Engineer: The target is an RNA polymerase sigma-24 subunit, ECF subfamily, from Odoribacteraceae.

Target sequence: MIQHASIDDSTLFERITRHDAEAFGIVMRRYAGALYAFAFRIVGDTLAAEDIVQEVFINLWEKRRKLSPGPSLRNFLYLAVRNLSLNHLRMQKNHLAQTNAYLFEQKAGLWVIEEERYRLLSEAIKQLPPRTATVIGYSCDGLSQEEIARKMGITVATVKLLKSHGIQKLKKILGPLSFLLVMMK

Starting nanobody, numbered sequentially along the chain: DVQLQESGGGSVQAGGSLTLSCTASGLNLRRILVGWYRQAPGKERELIATIFLDGATIYKDSVQGRFIITRDNTGDNTKSTVTLQMNRLKPEDTAVYYCNTLSARTGVETWGQGTRVTVSS

A model of the two together, with the target as the first chain:
Amino acid sequence: MIQHASIDDSTLFERITRHDAEAFGIVMRRYAGALYAFAFRIVGDTLAAEDIVQEVFINLWEKRRKLSPGPSLRNFLYLAVRNLSLNHLRMQKNHLAQTNAYLFEQKAGLWVIEEERYRLLSEAIKQLPPRTATVIGYSCDGLSQEEIARKMGITVATVKLLKSHGIQKLKKILGPLSFLLVMMK
Amino acid sequence: DVQLQESGGGSVQAGGSLTLSCTASGLNLRRILVGWYRQAPGKERELIATIFLDGATIYKDSVQGRFIITRDNTGDNTKSTVTLQMNRLKPEDTAVYYCNTLSARTGVETWGQGTRVTVSS
Repeated sequence: MIQHASIDDSTLFERITRHDAEAFGIVMRRYAGALYAFAFRIVGDTLAAEDIVQEVFINLWEKRRKLSPGPSLRNFLYLAVRNLSLNHLRMQKNHLAQTNAYLFEQKAGLWVIEEERYRLLSEAIKQLPPRTATVIGYSCDGLSQEEIARKMGITVATVKLLKSHGIQKLKKILGPLSFLLVMMK
Repeated sequence: DVQLQESGGGSVQAGGSLTLSCTASGLNLRRILVGWYRQAPGKERELIATIFLDGATIYKDSVQGRFIITRDNTGDNTKSTVTLQMNRLKPEDTAVYYCNTLSARTGVETWGQGTRVTVSS
């Protein structure tokens, strides 16, 4: 094992802002495959997806002084890949690619691997009040509002209120990453 | 699969120069990131330079300005040569130097066997 998998992302991000090439190398090794998979699902082209992933890493390094230590590095990387991928489709000079860019804006969260999507949301969900976080968690698991109400011993009306409040708070917390909330029931 | 062959190591006096070469061969070389690492005795392997396909470069602060990484993808996608020009060498640059590739698509790494550089004071 050459890479130390236990160094957390916030530590790596802080080190990168201080010009640490070793931390940058660890980030590239940790994320290259996952970011490629995400980009490829958006653009449908091997070469374009690889170029997008490389551009994300180059931009991370070149803009490192402008980045605030502490934000989720993972969320930053996935947002950057999404934005570059959608821009790639919009820059193509054919109607199908431009139509797909509009559709992908609506569905991009579905193309993040389910395990990865839940992991990306977990930081935001931890910031919710406990009962609200529980309702959101069950909704992510696919339970109906009636099932959630039964499991929690509360009314469906209360589930609806907690879910609405939770989604509203998550949008504020996630900001540009709110696309991860697509298709939450 | 990518195959790596390193060359150019050796002994040199402090203040001198060496050029290391890494030849990568295999399919899909357009899709790899190339880096140079080094490992001094008793220390962990450390990244010292990386070059991207578009020519962008990254250096560890301790080698910035002394080391120059370049890449030549001559002819086709099956061969790539990456050079590390090392100038104004210091005894603390003594290490085994490794060429490394990282697939942007798979995250798979490939390492060379290493080439020894010894800098005498």

Analyst: All structures and binding effects here are computed by a model, not measured.

Engineer: The first step changes the binder's alanine 104 to histidine, in CDR3. What does the alanine touch?

Analyst: It only grazes the target's Ala32, Gly33, Tyr36 and Val53. The variant underperforms badly in silico, and the model cannot place it reliably. A polar ring may be too bulky for that space.

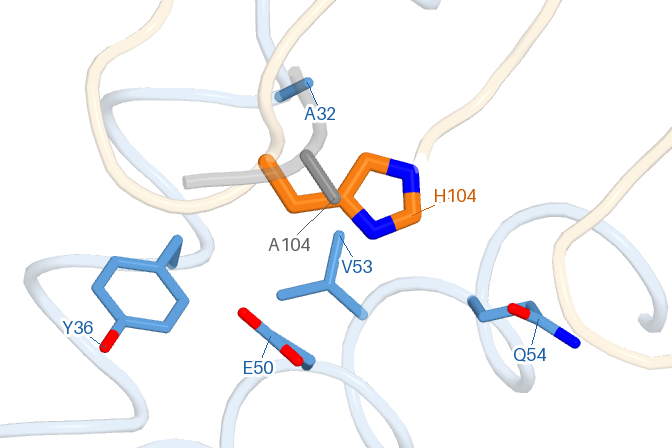
Alanine 104 to histidine near the target's Ala32, Tyr36, Glu50, Val53 and Gln54, with the old side chain gray, the new one orange and target residues blue. Each close-up shows one of several predicted models, with close polar atoms joined by dashes; some don't hold up in repeat predictions, and the text doesn't count them.

Engineer: What about leucine 33 to valine in CDR1, with phenylalanine 52 to methionine in CDR2?

Analyst: Leu33 rests against the target's Gln54, and Phe52 against its Phe24, Met28, Gln54, Phe57 and Ile58. The pair comes out about level in the prediction, so the starting design remains the current lead. Val33 only brushes Met28 and Gln54, while Met52 keeps Met28 and Ile58. The binder's Leu53 loses a backbone hydrogen bond to Gln54, but new contacts, such as its Arg105 with the target's Thr46, may compensate.

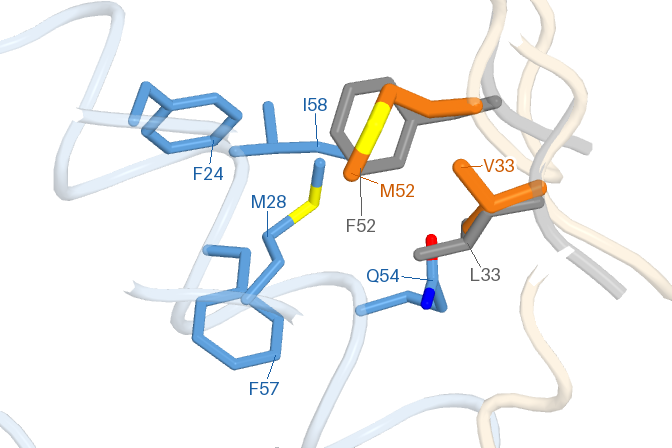
Phenylalanine 52 to methionine and leucine 33 to valine, with the target's Phe24, Met28, Gln54, Phe57 and Ile58.

Engineer: And arginine 105 to alanine, in CDR3?

Analyst: Arg105 lies against the target's Tyr36. This variant is a poorer predicted binder, with no dependable placement. A methyl group probably cannot replace the long side chain's contact with the ring.

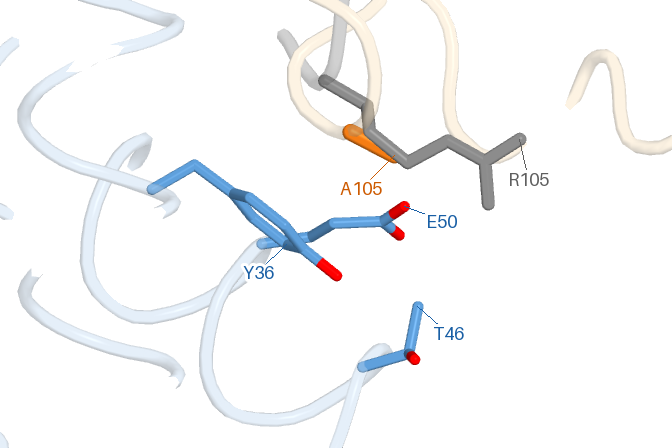
Arginine 105 to alanine, beside the target's Tyr36, Thr46 and Glu50.

Engineer: How does arginine 31 to asparagine fare, in CDR1?

Analyst: Arg31 touches the target's Leu47 and forms a salt bridge with its Glu50. The change is expected to reduce affinity, and the binding position becomes uncertain. Short, neutral asparagine cannot make that salt bridge, which is a likely cause.

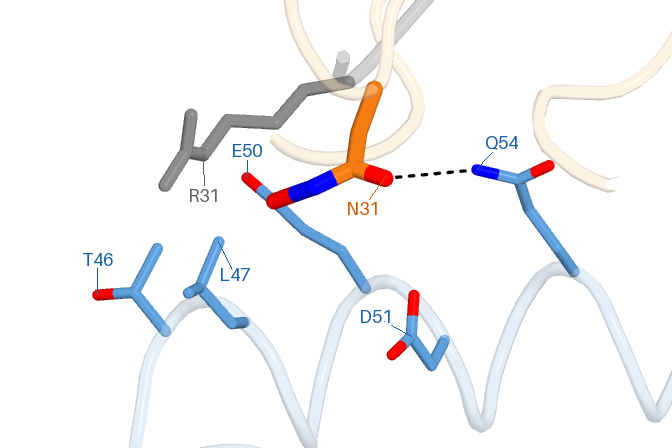
Arginine 31 to asparagine, near the target's Thr46, Leu47, Glu50, Asp51 and Gln54.

Engineer: Suppose we change leucine 33 to glutamine and arginine 105 to leucine.

Analyst: The old residues meet the target's Gln54 and Tyr36, respectively. The variant comes out far behind in the prediction, without a trustworthy arrangement. Losing Arg105 is already unfavorable with alanine, though the polar glutamine could contribute too.

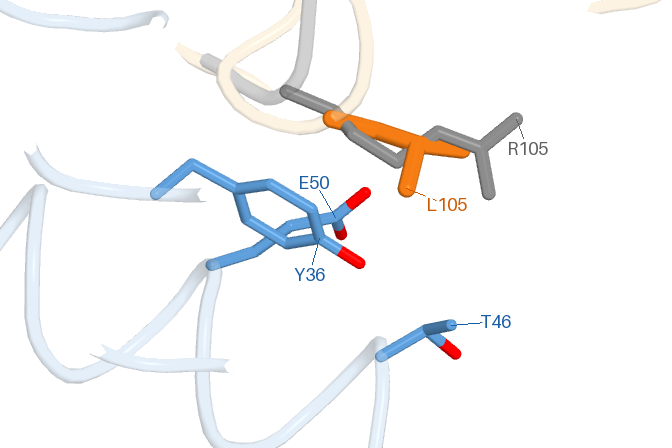
Arginine 105 to leucine, with the target's Tyr36, Thr46 and Glu50.

Engineer: Next is isoleucine 58 to glutamine in CDR2, with leucine 102 to phenylalanine in CDR3.

Analyst: The binder's Ile58 sits against the target's Phe24 and Trp61, and Leu102 against its Met28 and Arg29. The pair strongly underperforms in silico, and no clear complex emerges. An amide may suit those aromatic rings poorly, but this step cannot separate the two changes.

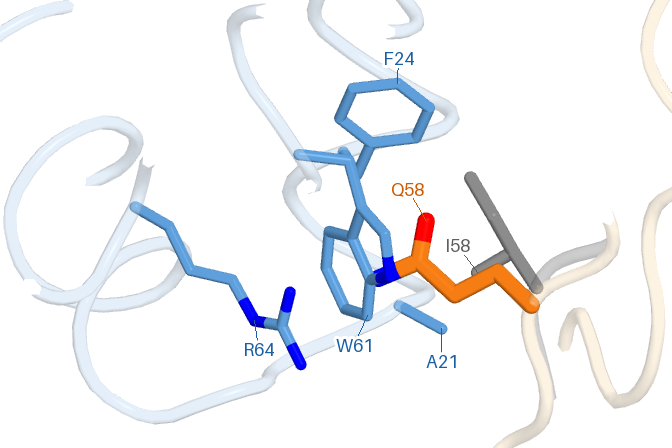
Isoleucine 58 to glutamine, laid onto the earlier pose, with the target's Ala21, Phe24, Trp61 and Arg64.

Engineer: What happens with phenylalanine 52 to tyrosine and leucine 102 to tryptophan?

Analyst: Phe52 occupies the largely hydrophobic patch around the target's Phe24 and Phe57, and Leu102 touches its Met28 and Arg29. The result is a much poorer predicted binder that the model cannot position with confidence. Burying a hydroxyl could be costly, as could fitting in a large indole.

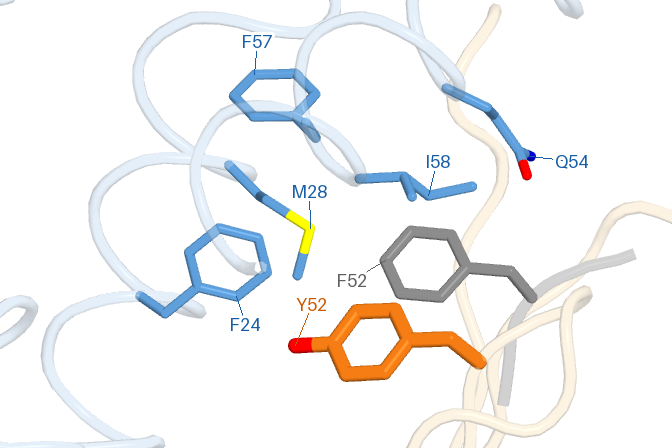
Phenylalanine 52 to tyrosine, among the target's Phe24, Met28, Gln54, Phe57 and Ile58.

Engineer: And leucine 33 to isoleucine alone?

Analyst: Leu33 leans on the target's Gln54. This change is expected to enhance affinity, and the variant becomes the current lead. Ile33 touches the same residue, so the contacts don't explain the gain. Its different branching may simply fit better.

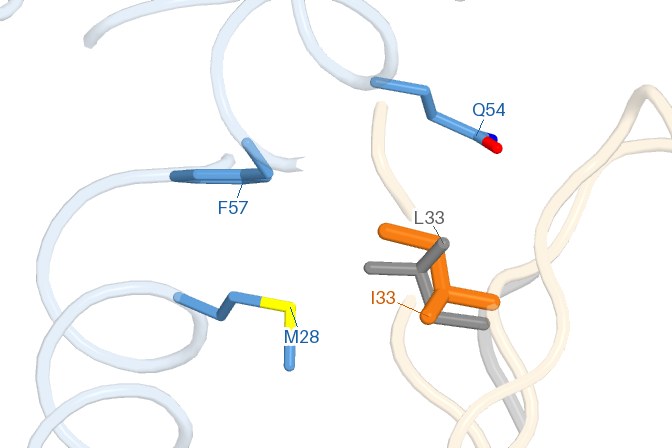
Leucine 33 to isoleucine, near the target's Met28, Gln54 and Phe57.

Engineer: With Ile33 kept, what about phenylalanine 52 to leucine and leucine 102 to proline?

Analyst: Phe52 still occupies its patch, and Leu102 now meets the target's Met28, Arg29 and Ala32. The prediction puts this pair far behind, with no reliable binding position. Leucine offers less surface than a ring, and proline may distort the backbone where CDR3 begins. Either could be responsible.

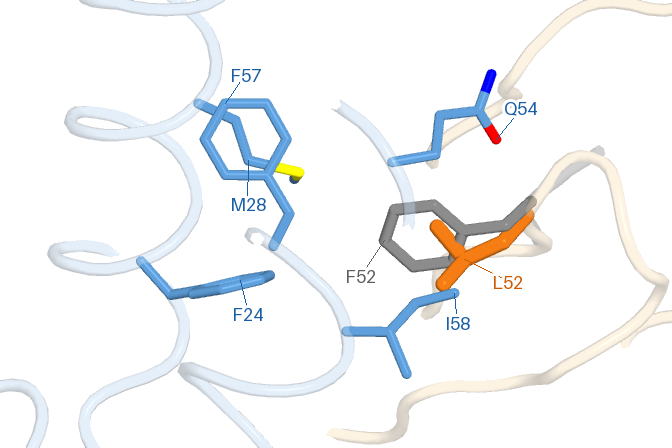
Phenylalanine 52 to leucine, laid onto the earlier pose, with the target's Phe24, Met28, Gln54, Phe57 and Ile58.

Engineer: Then isoleucine 58 to glutamate, with glutamate 109 to aspartate in CDR3?

Analyst: The binder's Ile58 contacts the target's Phe24 and Trp61, and Glu109 forms a salt bridge with its Arg29. The pair is expected to reduce affinity sharply, and the placement is unresolved. A charge against aromatic rings is plausibly unfavorable, and the shorter aspartate may struggle to reach Arg29.

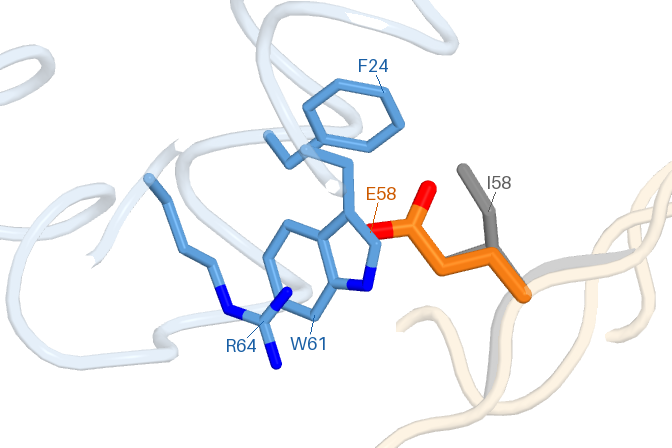
Isoleucine 58 to glutamate, laid onto the earlier pose, with the target's Phe24, Trp61 and Arg64.

Engineer: How about alanine 56 to tyrosine in CDR2, with arginine 105 to tryptophan?

Analyst: Ala56 touches the target's Ile58. In the current lead, Arg105 contacts the target's Tyr36 and Thr46 and makes a salt bridge with Glu50. In silico, the variant underperforms by a wide margin and has no convincing placement. Tryptophan gives up the charge pair, and either new ring might crowd the interface.

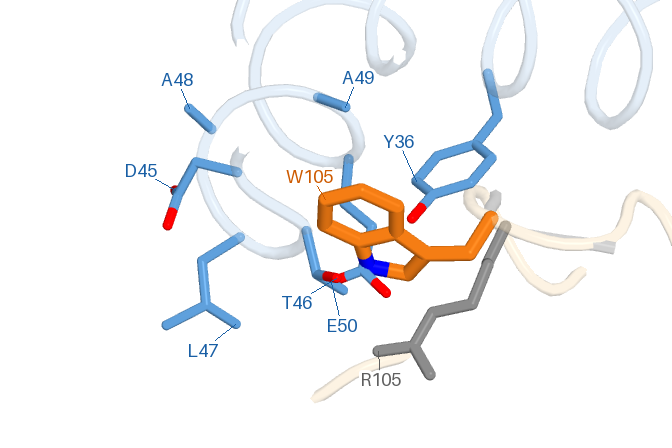
Arginine 105 to tryptophan, laid onto the earlier pose, with the target's Tyr36 and the stretch from Asp45 to Glu50.

Engineer: What do leucine 53 to arginine, in CDR2, and alanine 104 to valine do?

Analyst: Leu53 touches the target's Glu50 and Gln54, with a backbone hydrogen bond to the latter, and Ala104 now touches Glu50. The pair comes out far ahead in the prediction and becomes the current lead. Arg53 keeps the hydrogen bond and adds a salt bridge to the target's Asp51, while Val104 nestles against its Tyr36, Val53 and Gln54. A positive charge suits that acidic helix, and compact valine may fill space where histidine seems not to fit. Neither change can be credited alone.

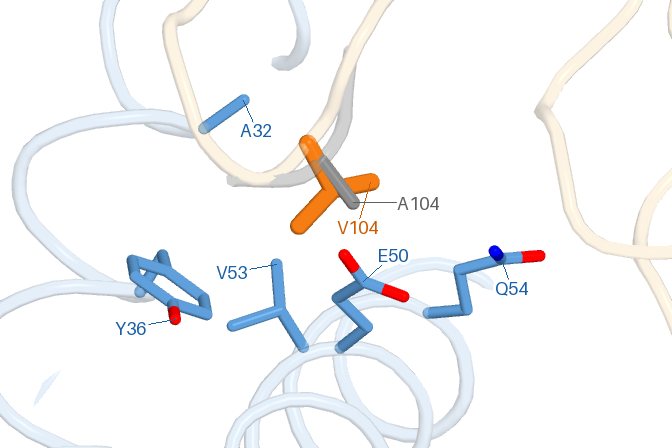
Alanine 104 to valine, with the target's Ala32, Tyr36, Glu50, Val53 and Gln54.

Engineer: Carrying both forward, what about threonine 106 to leucine, in CDR3?

Analyst: Thr106 only skims the target's Gly33. Predicted binding is essentially unchanged, and the current lead stays. Leu106 makes no consistent contact with the target, so its extra hydrophobic surface probably goes unused.

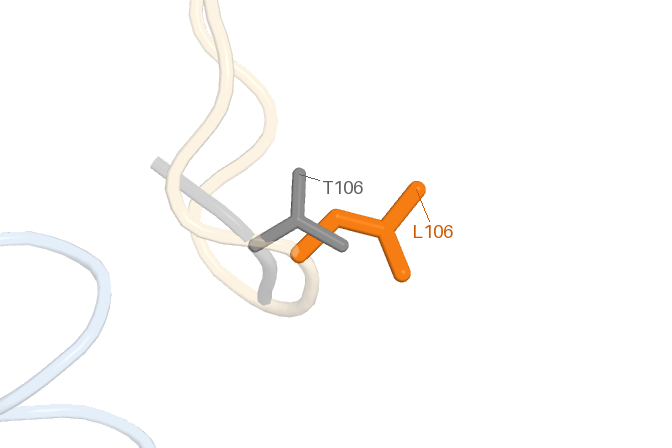
Threonine 106 to leucine, with no target residue close enough to draw.

Engineer: And arginine 31 to glutamate, with phenylalanine 52 to tryptophan?

Analyst: Arg31 now makes a salt bridge with the target's Asp51 and a backbone hydrogen bond to its Gln54, while Phe52 holds its usual patch. This variant is a poorer predicted binder. Trp52 keeps the same partners, but Glu31 has no lasting contact. The binder shifts, and its Ile33 and Ala56 lose their contacts. Repulsion from the acidic helix is plausible, though the larger ring may also drive the shift.

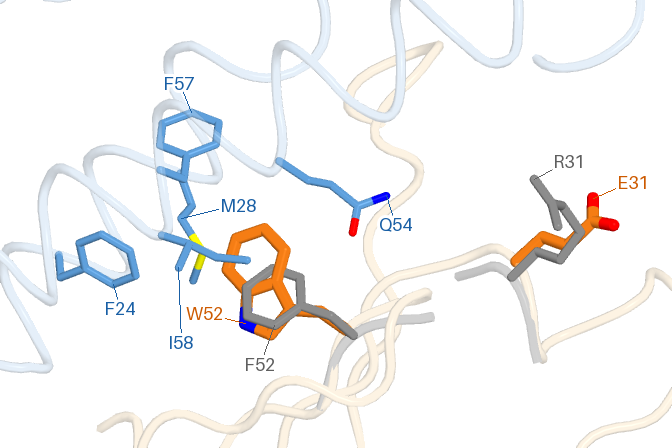
Phenylalanine 52 to tryptophan and arginine 31 to glutamate, the old binder laid onto the new pose, with the target's Phe24, Met28, Gln54, Phe57 and Ile58.

Engineer: What about isoleucine 58 to valine, with leucine 102 to phenylalanine?

Analyst: The binder's Ile58 meets the target's Phe24 and Trp61, and Leu102 now touches just Met28. The pair outperforms the current lead in silico, and both changes are kept. Val58 retains both rings and adds the target's Ala21, while Phe102 spans its Met28, Arg29 and Ala32. Nearby, Val104 trades Tyr36 and Gln54 for Ala32 and Glu50. Broader nonpolar contact may explain the gain. Phe102 also appears in the earlier losing pair, which casts suspicion on Gln58 there, although the rest of the binder differs too.

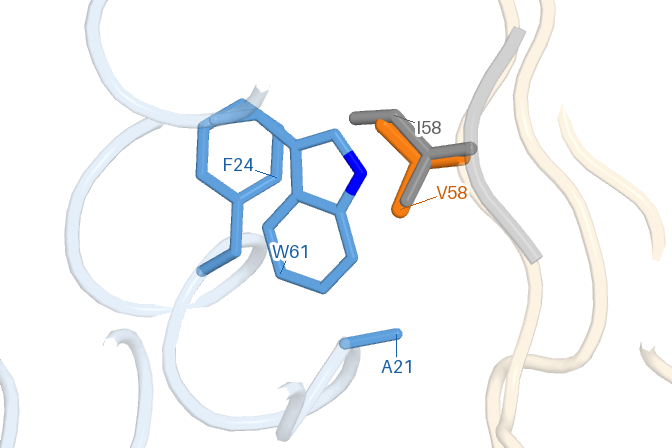
Isoleucine 58 to valine, with the target's Ala21, Phe24 and Trp61.

Engineer: Which design is best overall?

Analyst: That last one, which carries Ile33, Arg53, Val58, Phe102 and Val104. It is a far better predicted binder than the start, and its interface is modelled with confidence.

Final sequence: DVQLQESGGGSVQAGGSLTLSCTASGLNLRRIIVGWYRQAPGKERELIATIFRDGATVYKDSVQGRFIITRDNTGDNTKSTVTLQMNRLKPEDTAVYYCNTFSVRTGVETWGQGTRVTVSS

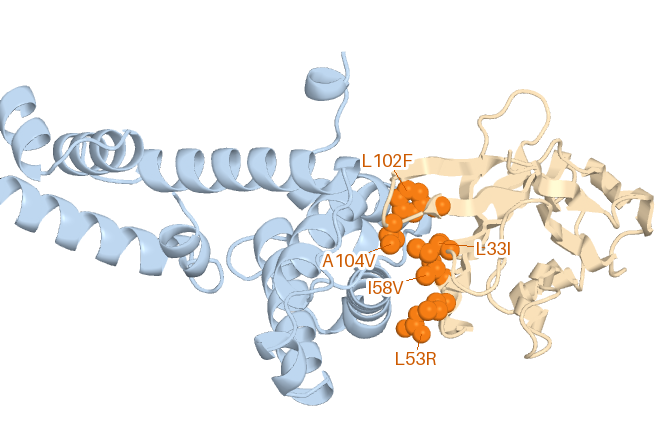
The final complex, with the target pale blue, the binder pale orange and the side chains that differ from the start as orange spheres.

Engineer: So what does this target want from a binder?

Analyst: The predictions favor a hydrophobic center flanked by complementary charges. The binder's Phe52 covers the target's Phe24, Met28, Phe57 and Ile58, with methionine tolerated in one pairing. Around it, they favor isoleucine at 33 against Met28 and Gln54, and a branched nonpolar residue at 58 against Phe24 and Trp61. In CDR3, the best design has phenylalanine at 102 over Met28 and Arg29, and compact valine at 104 by Ala32 and Val53.

For charge, they favor binder arginines at 31, 53 and 105, facing the target's Glu50 and Asp51. The binder's Glu109 pairs with the target's Arg29, which also takes a hydrogen bond from framework Tyr37.

They disfavor replacing Arg31 or Arg105, and putting histidine at 104. Polar residues at 58, and tyrosine, leucine or tryptophan at 52, also look risky, though that evidence comes only from paired changes.